Side-chain choices in a minibinder against a chagasin domain protein

The target is proteinase inhibitor I42 chagasin domain-containing protein, or possibly one domain of it: MDGERAVDLAAISTEFVKVTVVAKAGGQQVQLAIPPQFAFLLTDTSPVEDDWLVGEWLAPHGRILIGPNGGVTTLEAGEYRLWIKFLGGSETPVYRTGTITVY

The starting design is a 68-residue minibinder: QPPRGDYYALALLLQRDGEPPDEPQIVRFVFRDKNGRVRTYDRTVPADVTEEELVALMDRLGEEFAAQ

This is the structural model for those sequences.
């Protein structure tokens, strides 16, 4: 396998998915104030503007609540590539973090 | 010449929030300097790895990245 992290979620659950993020610049950890964004894609294409969903920081984690009854969004069953985007000073890093299988 | 610490480093560990993982996990560390140079390190860590341990590993990898 490609070594990419895989996580399973039941489609009827409402739970946080989280990504550990520690950003350093100038030898110091950078405080990340602007909320991170997440994209869940069924294909290997890169996210476009409308794909991004706003999550939250709970340092050192960016996280997003997914599922029915209060989630930021609800995902049907499928295999999703999870992307994270955040403002890291003057740059906006975008990374694919892993795969989420919703069942 | 760019300053020594002029880079972003990330530990990317995708998890469910809730019960801790019960098997070793792969953490991806990404280092990016201000000139756009990128280096990725994948490391296997114990299921019970702490955030402090991840930061310590990132600092060690940062020394390797800086030496490139």

The site consists mostly of strands. The binder's first strand pairs, backbone to backbone, with the target stretch from Phe16 to Lys24. Nearby, the target offers nonpolar side chains such as Val7, Val22, Leu82, Phe86 and Tyr95, along with charged ones including Glu15, Lys18 and Arg63.

All structures here are computed, and each replacement's effect is inferred from the predicted interface rather than measured. Every step is compared with the baseline, the best design so far.

What does Y8G+L14Y do in the binder's first strand?

Result: The pair is computed to be unfavorable, and the baseline stands. Binder Tyr8 originally hydrogen-bonds to the backbone of target Lys24 and Gly88, while binder Leu14 nestles against target Arg5, Val7, Leu82 and Gly98. The variant cannot be placed reliably, and neither replacement can be blamed alone.

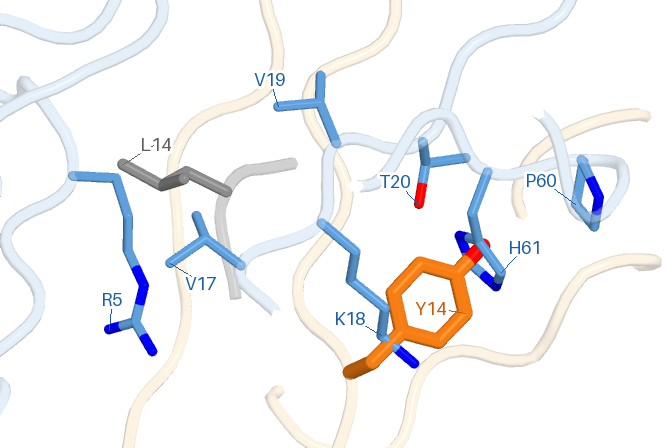
L14Y is overlaid on the earlier pose near target Arg5, Val17 and Val19, with the old side chain gray, the new one orange and target residues blue. Throughout, dashed lines are the polar contacts of just the one model drawn; the text goes by what most predictions agree on, which may be fewer bonds.

How does K34Y, in a binder loop, fare?

Result: It is predicted to be tolerated, without gain, and is not kept. The lysine has no consistent partner and the tyrosine only grazes target Ala25, suggesting a peripheral position.

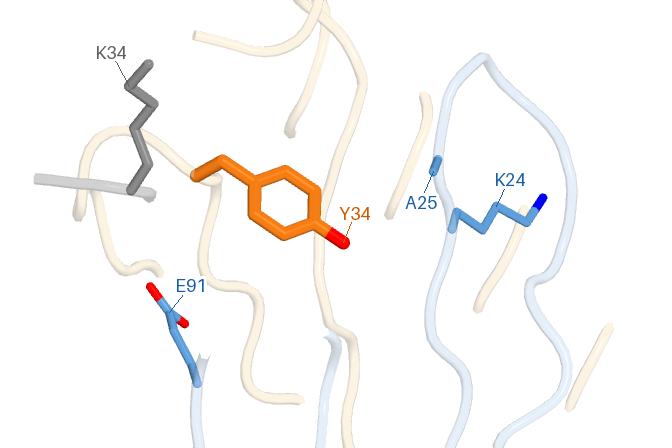
K34Y is shown with target Lys24, Ala25 and Glu91.

What follows from I26P+E51L, in the binder's second strand and helix?

Result: The modelled interface holds level, so the baseline stays. Binder Ile26 skims target Gly3, whereas proline rests on target Arg5. Binder Leu51 keeps the glutamate's contact with target Pro60 but loses its hydrogen bond to target His61. A backbone bond appears between binder Ala11 and target Val22, so gains and losses may cancel.

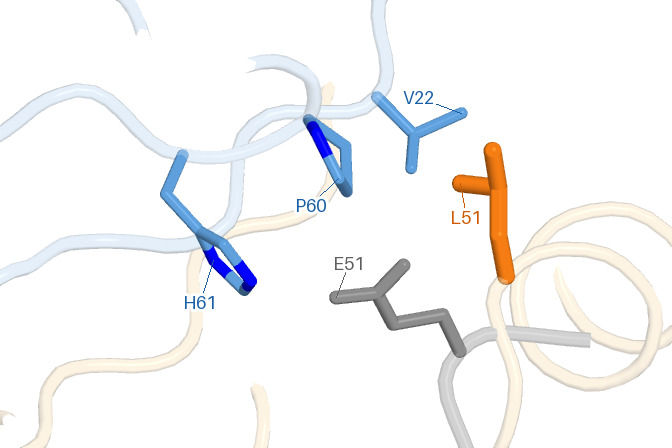
E51L appears with target Val22, Pro60 and His61.

What happens when L10V shortens a first-strand side chain?

Result: The replacement is computed to be neutral and is not adopted. Valine retains leucine's contacts with target Phe86 and Tyr95 but not Ala23, while binder Tyr7 and Ala11 gain backbone bonds. A smaller nonpolar residue apparently suffices against these rings.

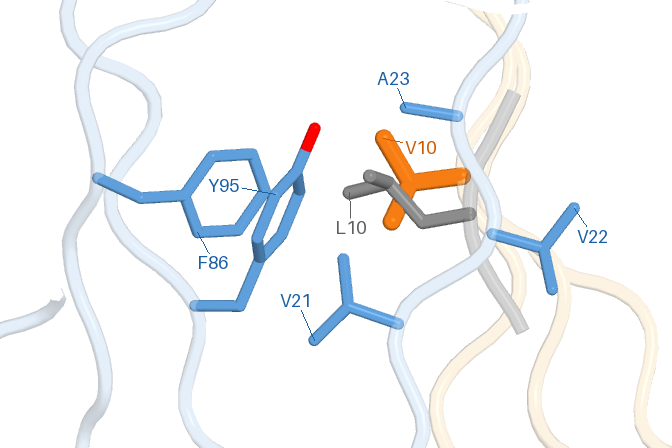
L10V is drawn with target Ala23, Phe86 and Tyr95.

How does L14Y+I26H, spanning two binder strands, compare?

Result: The modelled interface deteriorates, and both replacements are dropped. No dependable arrangement emerges to compare with binder Leu14's nonpolar packing or binder Ile26's faint contact with target Gly3. L14Y is a suspect, being shared with the first step, but it is not isolated here.

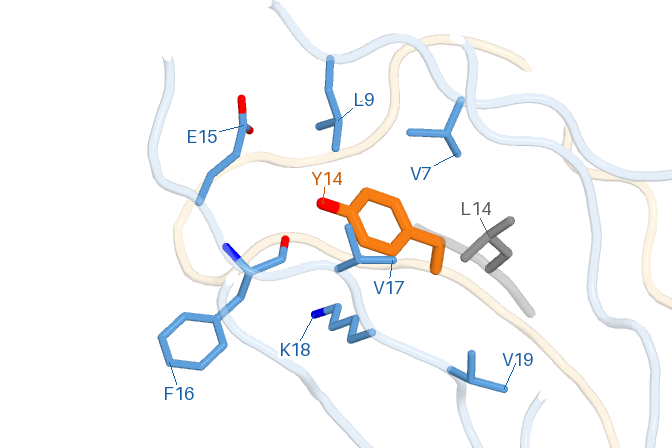
L14Y is overlaid on the earlier pose near target Val7, Val17 and Val19.

What is the effect of Q25W in the binder's second strand?

Result: It is predicted to be damaging and is discarded. The glutamine only brushes target Arg5. With tryptophan the binder's placement is uncertain, so contacts do not explain the decline.

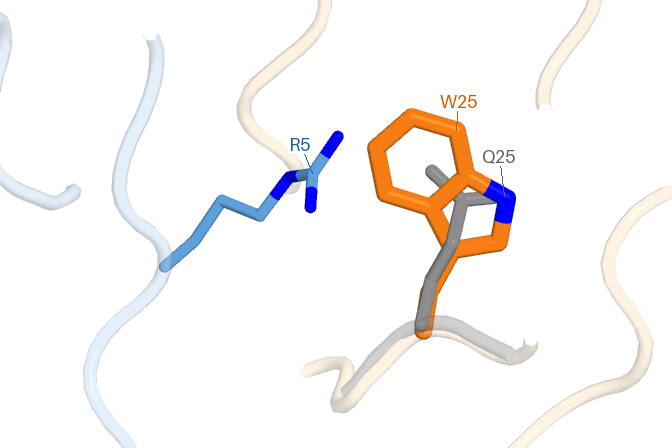
Q25W is overlaid on the earlier pose beside target Arg5.

What comes of Y7F, which removes a hydroxyl from a binder loop?

Result: The change is predicted to be tolerated, leaving the baseline in place. The tyrosine lightly touches target Lys24 and Ala25, whereas phenylalanine settles among target Ala23, Val30, Phe86, Gly88 and Pro93. That nonpolar setting should suit the ring, yet more contact brings no clear benefit.

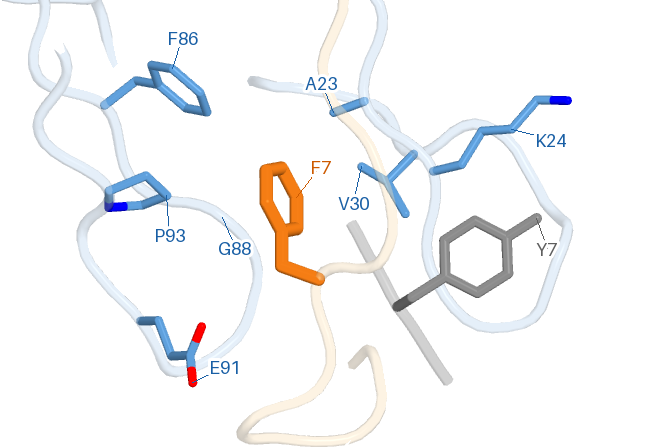
Y7F is shown among target Ala23, Val30, Phe86 and Pro93.

How does the first strand respond to L12W+L14F?

Result: This step is computed to be unfavorable and is not kept. In the baseline, binder Leu12 lies against target Tyr95, and binder Leu14 against target Val7 and Leu82. Two aromatic rings may crowd this face, although the variant's position is too uncertain to confirm it.

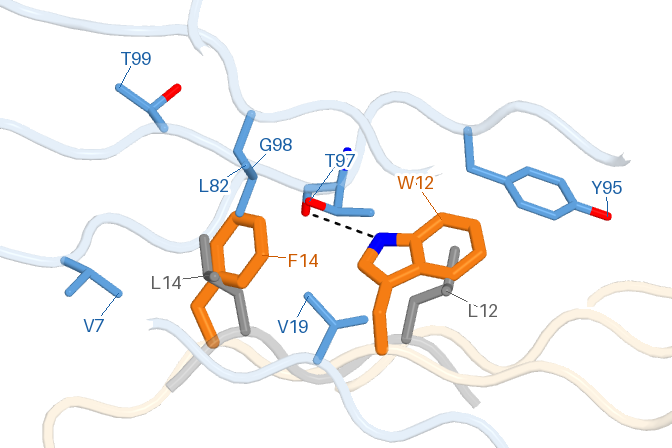
L12W+L14F appears with target Val7, Val19, Leu82 and Tyr95.

What does Y8L+V55I do in the binder's first strand and helix?

Result: The modelled interface improves, and this becomes the baseline. Binder Leu8 gives up the tyrosine's hydrogen bonds and only skims the target, while binder Ile55 presses on target Val22, which valine scarcely reaches. Binder Ala11 also bonds to that residue's backbone, and binder Leu12 and Leu14 gain contact with target Val21 and Thr97, respectively. Closer seating may explain the gain, but neither replacement earns sole credit.

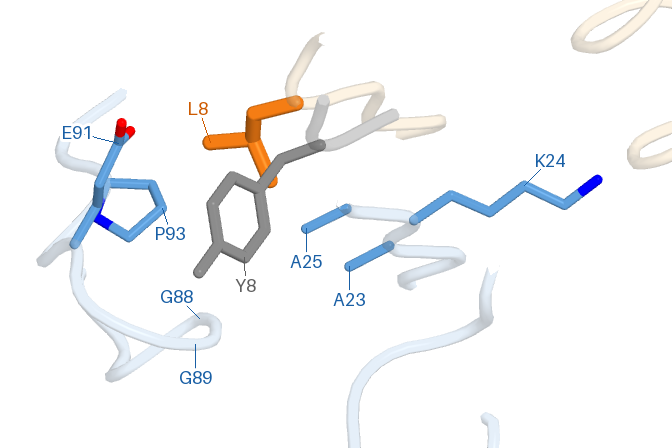
Y8L is drawn with target Lys24, Ala25, Glu91 and Pro93.

How does G5R+V38T, in the binder's opening loop and third strand, fare?

Result: The pair is predicted to be advantageous and is carried forward. Neither old residue holds a persistent contact in the baseline. Binder Arg5 now makes a backbone hydrogen bond with target Gly26, and binder Thr38 grazes target Tyr95. Replacing flexible glycine may steady the loop, though the two effects are not separated.

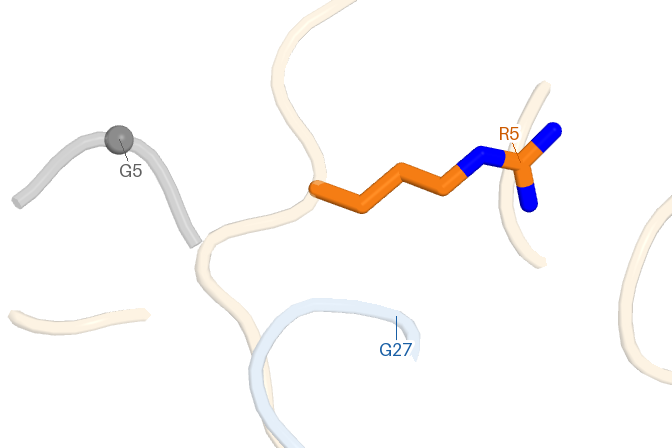
G5R is shown near target Gly27, with the old binder overlaid on the new pose.

What happens with D17W, in the loop after the binder's first strand?

Result: It is computed to be unfavorable, so aspartate stays. Tryptophan preserves the backbone bond to target Phe16 and reaches target Leu58 and His61, but forfeits salt bridges with target Lys18 and Arg63. Added surface seems a poor trade for negative charge here.

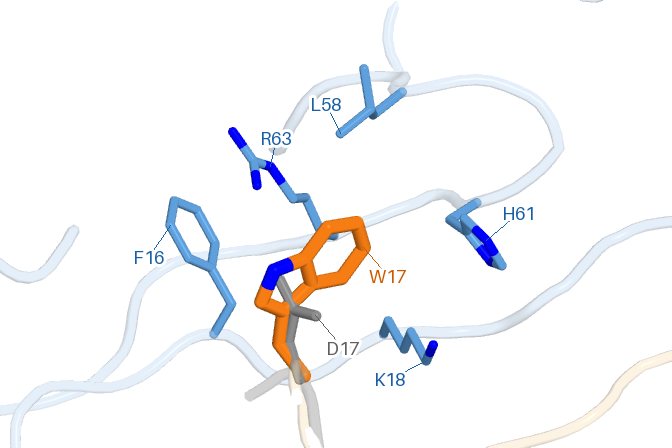
D17W appears with target Phe16, Lys18, Leu58 and Arg63.

What does L14F do on its own?

Result: The modelled interface deteriorates sharply, and leucine is retained. Phenylalanine still meets target Val7, Leu82, Gly98 and Ile100 and adds Val17, but loses target Thr97 and the hydrogen bond to target Arg5. Binder Leu12 also parts from target Val19 and Val21. The ring probably fits this pocket poorly, consistent with the earlier aromatic replacements here.

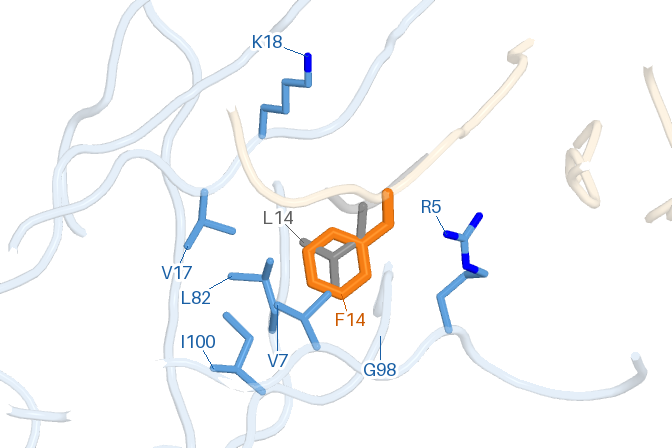
L14F is drawn among target Val7, Val17, Leu82 and Ile100.

How does L12I, which moves a side-chain branch in the first strand, compare?

Result: It is predicted to be severely damaging and is rejected. Leucine spans target Val19, Val21 and Thr97, whereas isoleucine keeps only Thr97. Binder Ala11 loses its backbone bond to target Val22, and binder Arg28 its salt bridge to target Glu4. Branching nearer the backbone may spoil the fit despite the identical size.

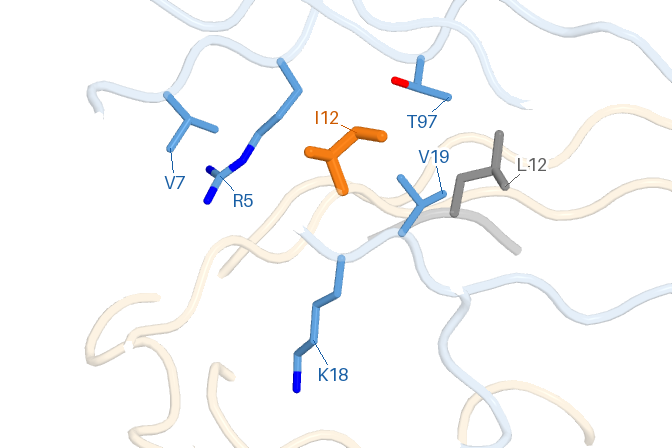
L12I is shown near target Val19 and Thr97, with the old binder overlaid on the new pose.

What follows when M58Q puts a polar group on the binder's helix?

Result: The replacement is computed to be favorable and joins the baseline. Methionine leans on target Val22 and Lys24, while glutamine hydrogen-bonds to the backbone of Val22. Binder Ala11 gains packing against the same valine. The amide plausibly satisfies a polar group on the target strand that methionine cannot.

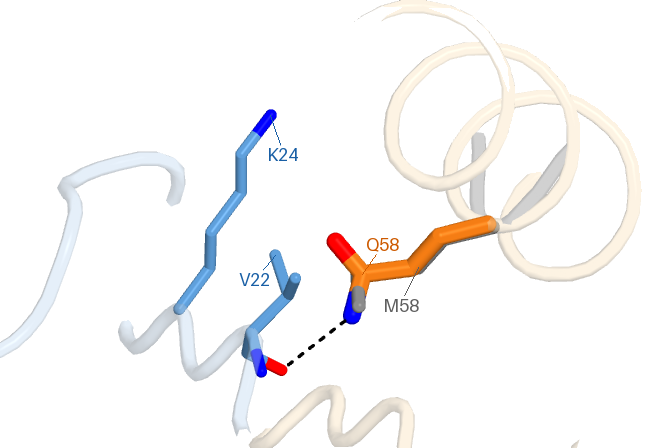
M58Q appears with target Val22 and Lys24.

What is the effect of D17Y in the binder loop?

Result: This step is computed to be strongly unfavorable and is dropped. The variant has no trustworthy placement. Like tryptophan, tyrosine lacks the charge that pairs aspartate with target Lys18 and Arg63, a likely common cause.

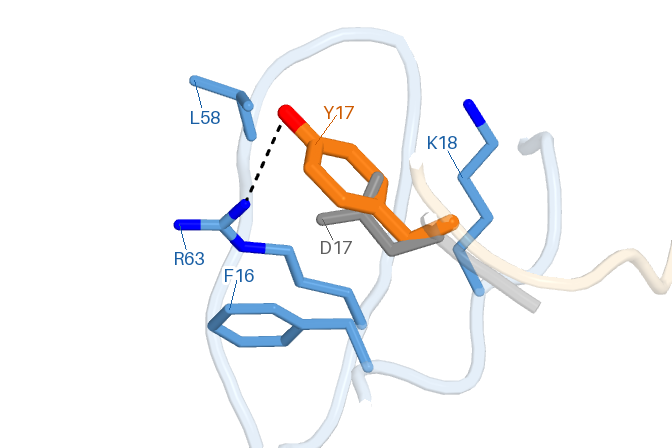
D17Y is drawn with target Phe16, Lys18 and Arg63.

How does the helix replacement E51L fare alone?

Result: The modelled interface improves, giving a new baseline. Both side chains rest on target Pro60, and binder Gln15 gains a hydrogen bond to target Thr20. Leucine may better suit the nonpolar proline ring. Its earlier neutral showing involved I26P and a baseline in which the glutamate still bonded to target His61, and either could account for the difference.

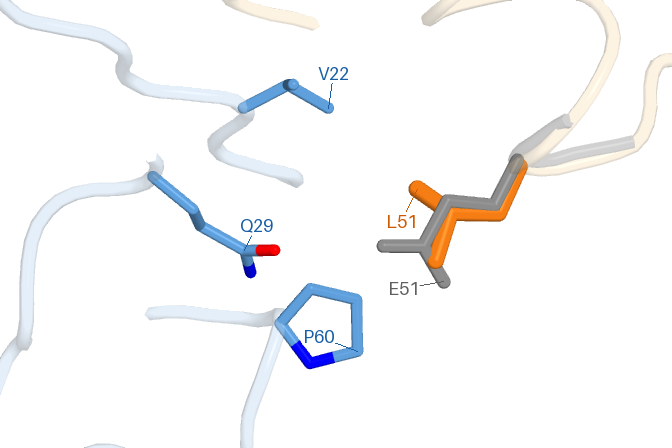
E51L is shown with target Val22, Gln29 and Pro60.

What does R5D+Q15R do in the binder's opening loop and first strand?

Result: The pair is predicted to be highly damaging and is not kept. Binder Asp5 loses the arginine's contacts with target Gly26 and Gly27. Binder Arg15 keeps the backbone pairing but loses glutamine's bond to target Thr20 and brings positive charge close to target Lys18. Binder Thr44 also lets go of target Asp2. A new salt bridge from binder Glu19 to target Arg5 apparently cannot compensate.

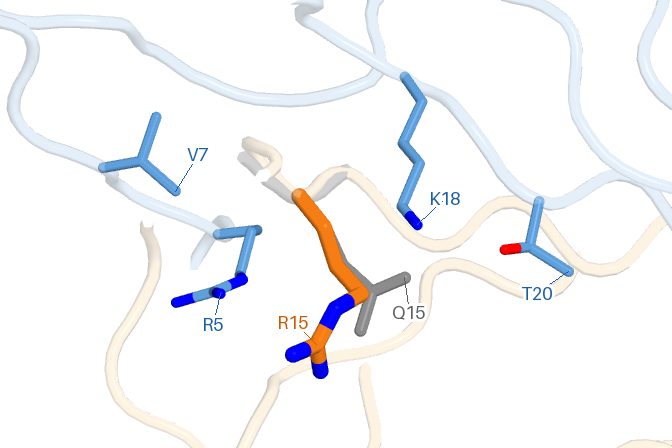
Q15R appears with target Lys18 and Thr20.

What about Q15R+I26P, in the binder's first and second strands?

Result: The modelled interface deteriorates greatly, and the baseline stands. Binder Pro26 covers target Gly3, Glu4 and Arg5, as isoleucine does. Binder Arg15 again lacks the bond to target Thr20, binder Thr44 loses target Asp2, and binder Leu12 loses target Thr97. Suspicion falls on the shared Q15R, though it is not tested alone.

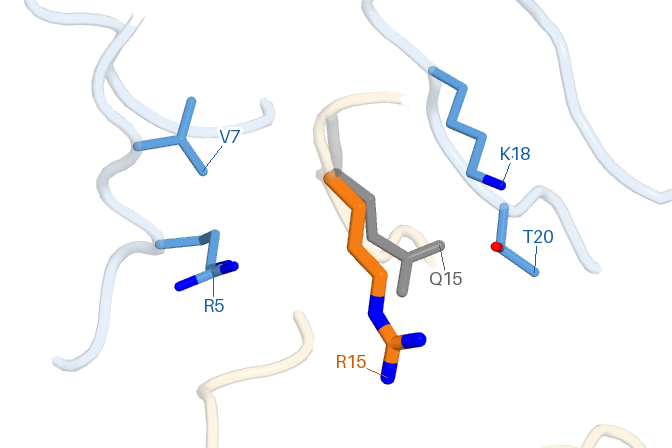
Q15R is drawn with target Arg5, Val7, Lys18 and Thr20.

How does P24I+R43E, in a binder loop and the third strand, compare?

Result: It is computed to be very unfavorable and is discarded. Binder position 24 has no lasting contact either way, and binder Glu43 loses only the arginine's glancing touch on target Asp2. However, neighboring binder Thr44 loses its hydrogen bonds to that aspartate. Charge repulsion or a loop loosened by removing proline could be responsible.

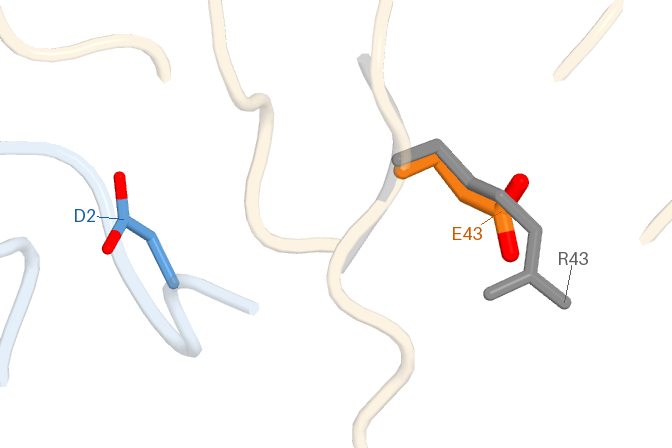
R43E is shown with target Asp2.

The best design overall carries G5R+Y8L+V38T+E51L+V55I+M58Q. Its interface is confidently modelled and computed to be far more favorable than the starting one.

Its sequence is: QPPRRDYLALALLLQRDGEPPDEPQIVRFVFRDKNGRTRTYDRTVPADVTLEELIALQDRLGEEFAAQ

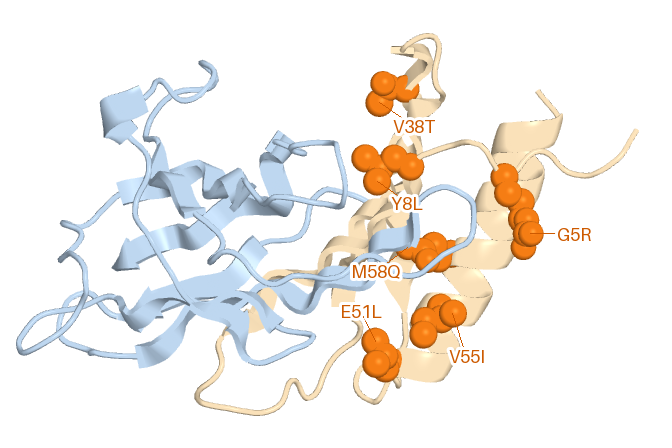
The final complex shows the target in pale blue and the binder in pale orange, with side chains that differ from the start as orange spheres.

The predictions favor a binder strand paired along target Phe16 to Lys24, with closely fitting aliphatic side chains. Binder position 10 accepts leucine or valine against target Phe86 and Tyr95, while positions 12 and 14 favor leucine, against target Val19 and Val21 and in the target's Val7 and Leu82 pocket, respectively. The favored polar contacts join binder Gln15 to target Thr20, binder Asp17 to target Lys18 and Arg63, and binder Thr44 to target Asp2. On the binder's helix, the models prefer Leu51 against target Pro60 and Gln58 at the backbone of target Val22. Binder Arg5, Leu8, Thr38 and Ile55 are supported only as members of pairs.

The predictions disfavor aromatic residues at binder positions 14 and 17, isoleucine at 12, tryptophan at 25 and, less certainly, arginine at 15 or changes that detach binder Thr44. Matching shape and charge appears to matter more to this target than adding bulk.